Target, a putative transcriptional regulator from Micrococcus: MYPTPLTSDVARAGRALAQVGVGALAAAAGLEKEQLRRFEKGLADLRVDERLRLEKALRKYGVGLVPEDEFGGTGVRRIFTAEKSRRLEALENEGGPAYEDDI

Starting nanobody (VHH): EVQLVESGGGLVQPGGSLRLSCAASGFTIFDSFSIGWVRRAPGKGEELVARILAAFGRTSYADSVKGRFTISADISKNTAYLQMNSLRVEDTAVYYCARVVWDSGRRTYYGDYWGQGTLVTVSS

Modelled complex:
Amino acid sequence: MYPTPLTSDVARAGRALAQVGVGALAAAAGLEKEQLRRFEKGLADLRVDERLRLEKALRKYGVGLVPEDEFGGTGVRRIFTAEKSRRLEALENEGGPAYEDDI
Amino acid sequence: EVQLVESGGGLVQPGGSLRLSCAASGFTIFDSFSIGWVRRAPGKGEELVARILAAFGRTSYADSVKGRFTISADISKNTAYLQMNSLRVEDTAVYYCARVVWDSGRRTYYGDYWGQGTLVTVSS
């Protein structure tokens, strides 16, 4: 049994933090767009396997579920720090460090 | 199948150091799971000495080991480590790696999967 199932409010917060559209997130999780939309609004439920796929999809977009622990309840958080994210974006945008002529 | 395999136990003198390893399979430690080290000594109950949520680098330690033990993870190897420094005779125990879950009702962690344990003996 997973310790902290993804809830509709935490999922909605996660998608906001991931800065991704409901359609893209649904596709990444193997869900229908409206299925995810209704889940986020608390109007429909998801099976455990669907919640796990949604959690993994959020991780693909750099957002992880923080399970309940001794310090507080469940939530979501960016997996990478702002500094690491800037470094990764810079490498992607410049094609790596191998070409110094393109200033 | 979830498996946790500990290694690195042994005999060491007081003040010495050991590094325990916990290789995980059947799940990815970067997926929001906590890994804990639990020790059992003769005549004493279980004590969670360290925990890591590797995805976020969150750690916690028992007061008895704080400042002396350090838990870490190498996500590429799917492995957690416990660096034990300044070892004392009272650290002698069987150390288990476990995947741990917070029980808010009992205000404690419990393990849903456990390794078989590795013996650490601190003796002069």

The site combined a charged helical face of the target (E55, K56, R59), a strand surface (G64 to V66, R77) bordered by I79, an acidic loop (E68 to E70) and the N-terminal segment. The nanobody's CDR1 met the helix and N-terminus, CDR2 covered the strands, and CDR3 lay along the acidic loop. Numbering is sequential along each chain, with no antibody scheme. All structures here were modeled, and every effect on binding is a prediction drawn from them, not a measurement. Each mutant was compared with the reference, the best design so far, which at first was the starting nanobody.

Y109→R in CDR3 was predicted to be strongly deleterious. The tyrosine had hydrogen-bonded to target E70 and rested against it, whereas the mutant could not be placed reliably. An opposite charge was not enough beside this glutamate, perhaps because the ring's shape mattered.

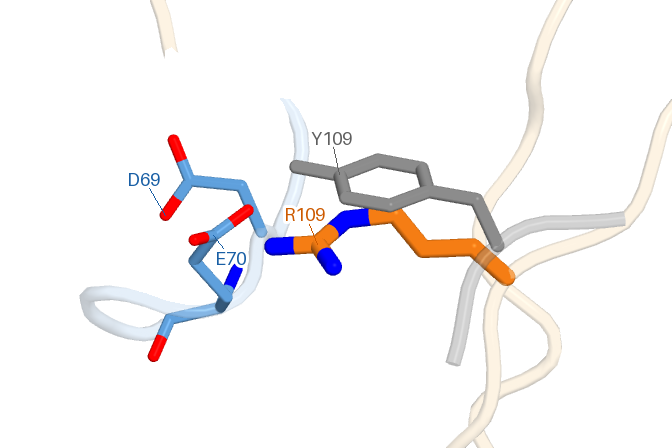
Y109→R laid onto the reference pose near target D69 and E70, with the old side chain gray, the new one orange and target residues blue. Dashes in these pictures mark polar contacts in a single prediction; the text follows the consensus of the predictions, so the two can differ.

F56→V/S104→F, in CDR2 and CDR3, was computed to be unfavorable. Binder F56 had covered target G64, L65, V66, R77 and I79, while S104 only grazed target E68. No dependable pose emerged. Valine may be too small to span that surface, though the two swaps were not separated.

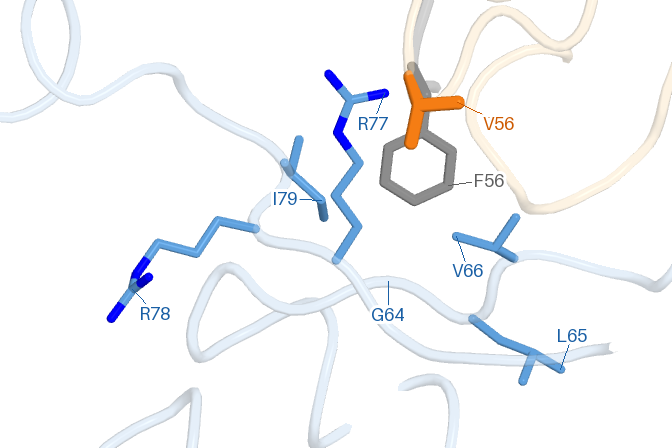
F56→V laid onto the reference pose, with target G64, L65, V66, R77, R78 and I79.

For F56→Y/Y109→I, the prediction was strongly deleterious. One swap added a hydroxyl to the ring lying on the target strands, and the other removed the ring beside target E70. The binding mode became uncertain, so neither could be singled out.

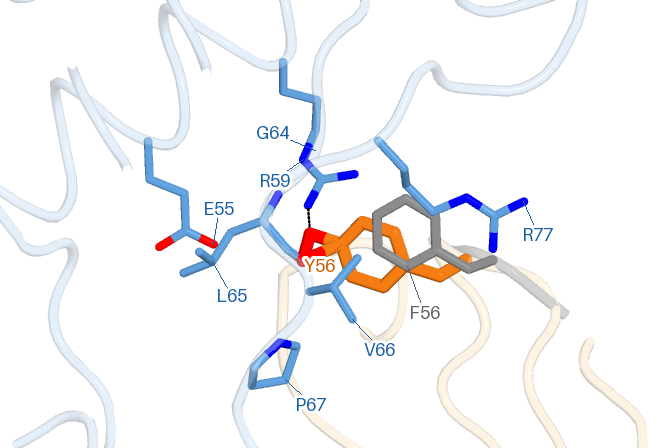
F56→Y among target E55, R59, G64 to P67 and R77.

A55→L/R58→E, both in CDR2, was computed to be highly favorable and became the reference. The alanine had scarcely reached target I79, but leucine packed against target R59, G64 and I79. Binder R58 had paired with target D69 while sitting near the like charge of target R77, and glutamate formed a salt bridge with R77 instead. Fuller packing and relief of repulsion could both have contributed. Elsewhere, binder R99 gained a hydrogen bond to the target M1 backbone, and binder S104 gained one to target E68. Binder F30 left target I79, and binder S60 and Y109 lost their hydrogen bonds to target E70.

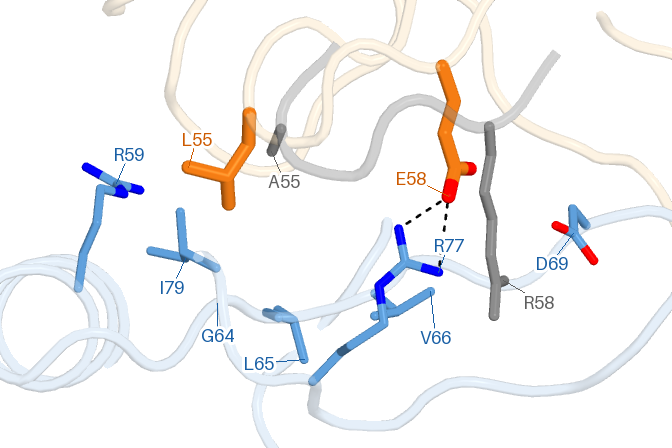
A55→L/R58→E with target R59, G64 to V66, D69, R77 and I79.

F56→N/S104→Y was predicted to be severely deleterious. It replaced the ring on the target strands with a small polar amide and removed the serine now bonded to target E68. Either loss could have mattered, but the model gave no trustworthy placement to examine.

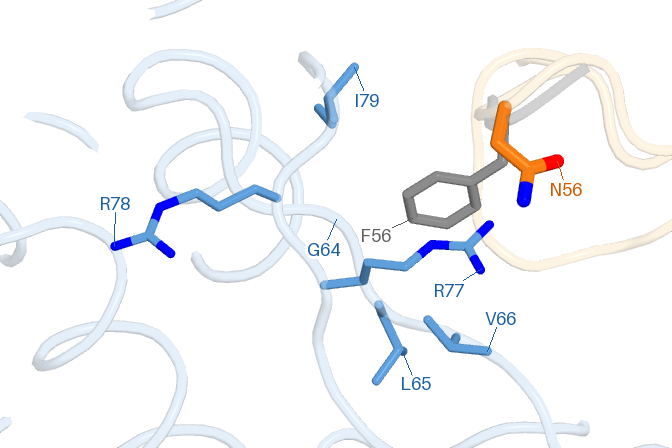
F56→N laid onto the reference pose, with target G64 to V66 and R77 to I79.

The CDR1 swap F30→L was predicted to be beneficial and was carried forward. Phenylalanine had only brushed target R59, whereas leucine packed against it and hydrogen-bonded to it through the backbone. The smaller side chain probably let the loop settle against the helix. The gain came even though binder D31 neared the like-charged target E55 and binder R99 lost its bond to target M1.

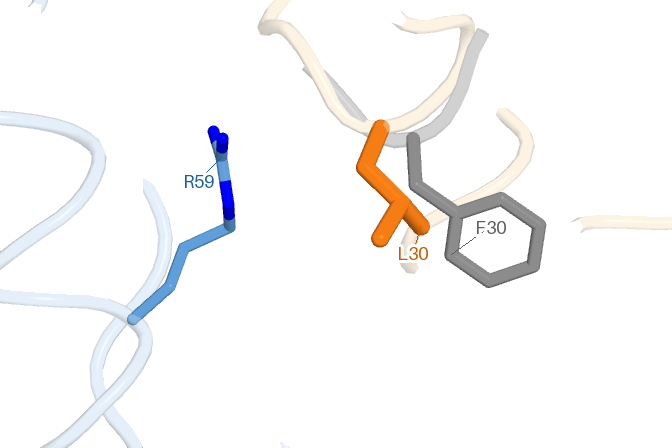
F30→L beside target R59.

S32→H, also in CDR1, was predicted to be neutral, and the reference stood. Histidine kept the serine's side-chain and backbone hydrogen bonds to target E55 and its contact with target L65. It added packing on target P5 and E55, so there was room for a ring but no evident reward.

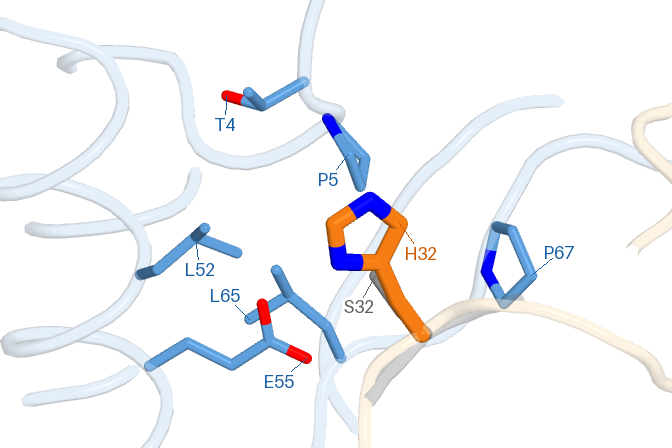
S32→H with target T4, P5, L52, E55, L65 and P67.

The CDR3 pair V101→F/Y109→K was computed to be unfavorable. Binder position 101 made no persistent contact before or after. Binder Y109 had by now only skimmed target D69, and lysine formed a salt bridge with target E70, while a like-charge approach between binder E58 and target D69 disappeared. These seemingly helpful changes did not explain the result.

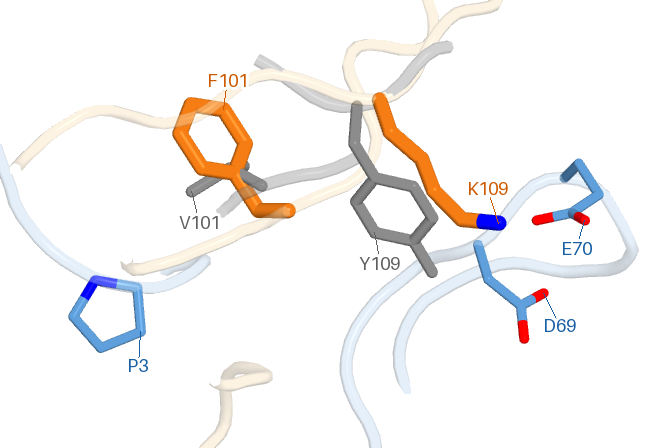
V101→F/Y109→K with target P3, D69 and E70.

With F56→Q/Y109→N, the computed effect was highly unfavorable. Binder F56 had lain across target G64, V66, R77 and I79, and binder Y109 had been marginal at target D69. With amides replacing both rings, no reliable pose was found. Lost packing at position 56 was a plausible cause, although that position was never changed alone.

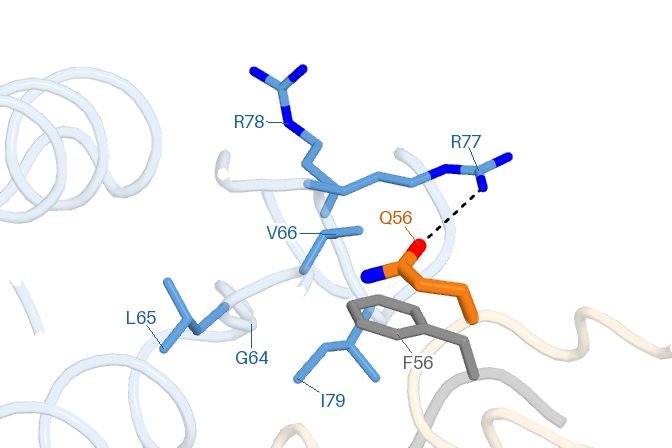
F56→Q with target G64 to V66 and R77 to I79.

L30→Q/L55→S was predicted to be deleterious. Glutamine still leaned on target R59 but lacked the backbone hydrogen bond. Serine made its own backbone bond to that arginine, giving up the leucine's packing on target R59, G64 and I79, while binder F56 picked up target L65. The new contacts apparently did not make up for those of the two leucines.

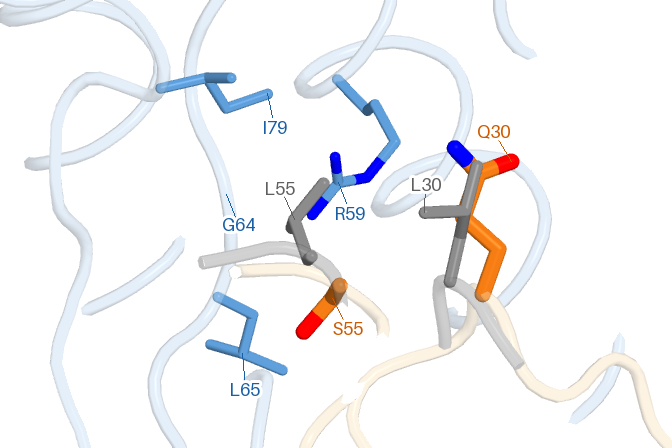
L30→Q/L55→S with target R59, G64, L65 and I79.

D31→K/Y110→D, in CDR1 and CDR3, was computed to be unfavorable. The salt bridge from binder D31 to target R59 gave way to a lysine pressed against that same positive residue. Binder L30 lost its hold on R59, and binder S32 lost its backbone bond to target E55. Binder Y110 had hardly touched target M1, and its replacement made no lasting contact, so the charge reversal at position 31 seemed the likelier cause.

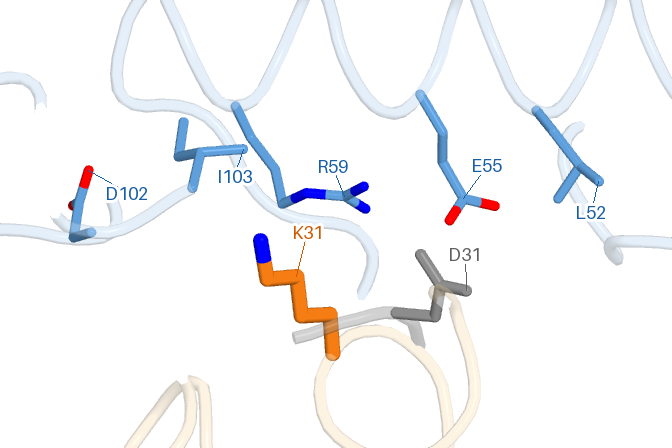
D31→K with target L52, E55, R59, D102 and I103.

For F33→V/E58→T, in CDR1 and CDR2, the prediction was neutral, and neither swap was adopted. Valine kept the phenylalanine's contact with target P3 but not target Y2. Threonine gave up both the salt bridge to target R77 and the like-charge approach to target D69. Binder S32 and R99 gained hydrogen bonds to the backbones of target L65 and M1, respectively. Gains and losses may have canceled, and the R77 bridge appeared dispensable in this combination.

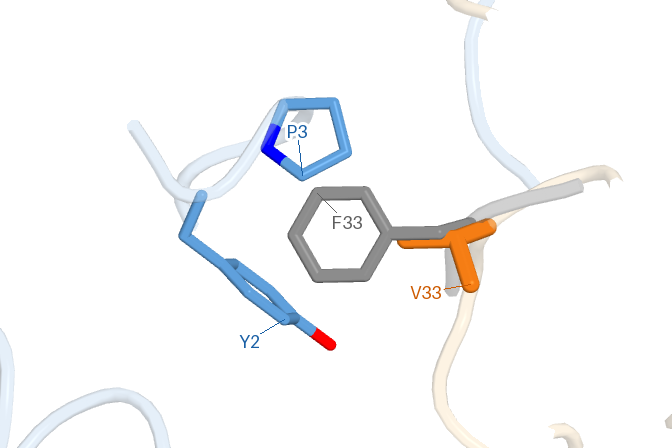
F33→V beside target Y2 and P3.

W102→H/D112→S in CDR3 was predicted to be strongly deleterious. The tryptophan had stretched along target E68, D69 and E70 and hydrogen-bonded to the D69 backbone, while binder D112 had no stable target contact. The mutant's position was unresolved. Histidine may have been too small to cover the loop, though an indirect role for D112 remained possible.

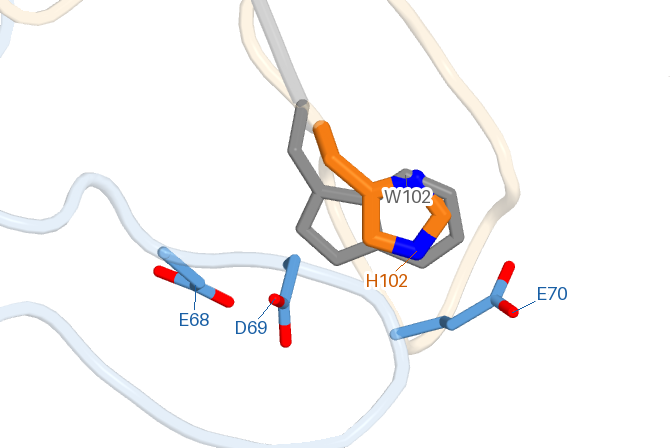
W102→H with target E68, D69 and E70.

L30→Q/D31→N was computed to make no appreciable difference, leaving the reference in place. Glutamine retained packing on target R59 without the backbone bond. Asparagine replaced the salt bridge to R59 with a hydrogen bond and removed the like charge near target E55. Tolerance of Q30 here suggested that L55→S had been the costlier half of the earlier pair.

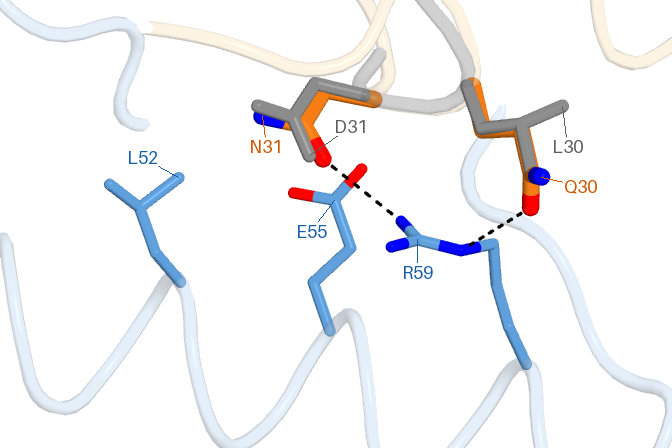
L30→Q/D31→N with target L52, E55 and R59.

F33→Y was predicted to be neutral and was not kept. Phenylalanine had contacted target Y2 and P3, and tyrosine touched only Y2. This part of the site seemed undemanding about the exact side chain.

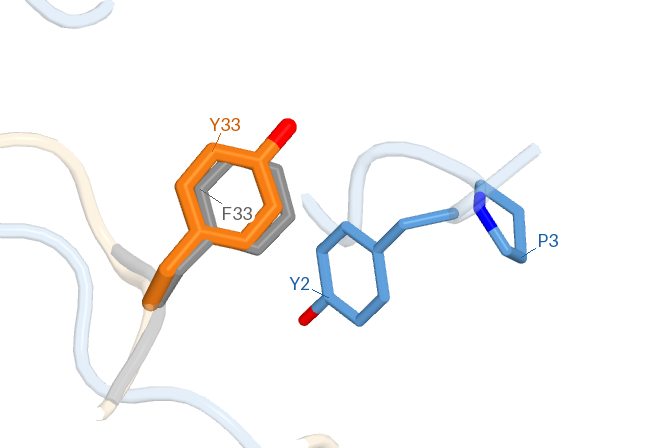
F33→Y beside target Y2 and P3.

The CDR1 pair T28→D/F33→V was computed to be favorable and became the reference. Threonine had barely reached target R59, but aspartate formed salt bridges with both target K56 and R59. Valine maintained packing on target Y2 and P3. The pose shifted: binder D31 gained contact with target Y2 and a salt bridge to target K56, and the binder S32 backbone bonded to target Y2. An added acid facing two basic residues was the most natural explanation, although T28→D was not tested alone.

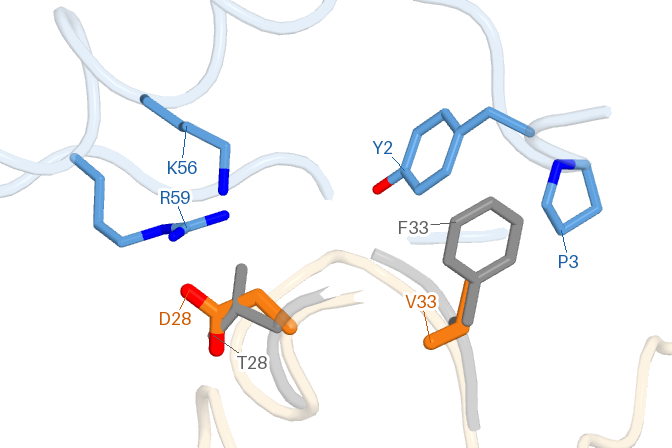
T28→D/F33→V with target Y2, P3, K56 and R59.

L30→T/L55→W was predicted to be severely deleterious. Threonine preserved the backbone bond to target R59. Tryptophan still met target R59 and I79 but lacked the leucine's contact with target G64. Binder D28 lost its bridge to R59, and binder S32 lost its packing and backbone bond with target T4. The bulky ring may have fitted poorly and displaced CDR1, though threonine could have shared the blame.

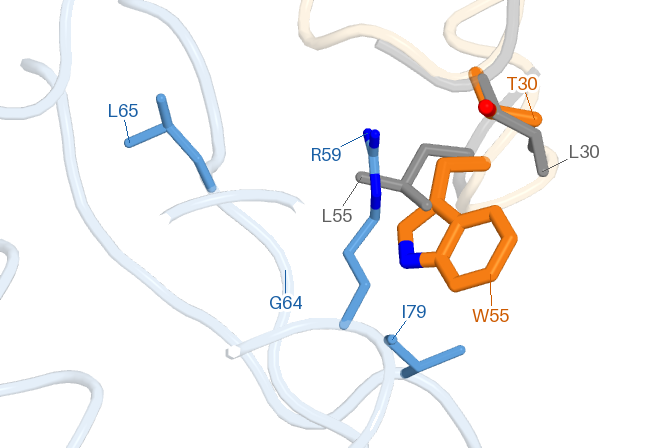
L30→T/L55→W with target R59, G64, L65 and I79.

The best design overall carried T28→D/F30→L/F33→V/A55→L/R58→E and was predicted to be far more favorable than the start, with a confidently modeled interface.

Final nanobody: EVQLVESGGGLVQPGGSLRLSCAASGFDILDSVSIGWVRRAPGKGEELVARILALFGETSYADSVKGRFTISADISKNTAYLQMNSLRVEDTAVYYCARVVWDSGRRTYYGDYWGQGTLVTVSS

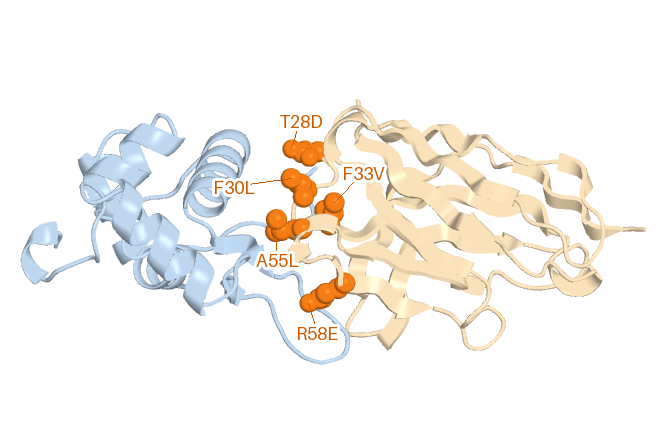
The whole final complex, with the target pale blue, the binder pale orange and side chains that differ from the start as orange spheres.

Against this target, the predictions favored well-fitted hydrophobic side chains flanked by matching charges. In CDR2, that meant phenylalanine at 56 across the target strands and a medium aliphatic residue, leucine, at 55 against target R59, G64 and I79. In CDR3, it meant tryptophan at 102 along the acidic loop. The evidence for all three came from paired swaps.

Facing target K56 and R59, the models preferred aspartate at binder 28, leucine over phenylalanine at 30, and aspartate at 31, with Q30 and N31 tolerated together. Binder 58 appeared better acidic or neutral than basic beside target R77, while binder 32 and 33 accepted some variation. The predictions argued against positive charge at binder 31, against serine or tryptophan at 55, and against replacing F56 or W102. They also favored retaining binder Y109, since every mutant lacking it fared worse, for reasons its sparse later contacts did not reveal.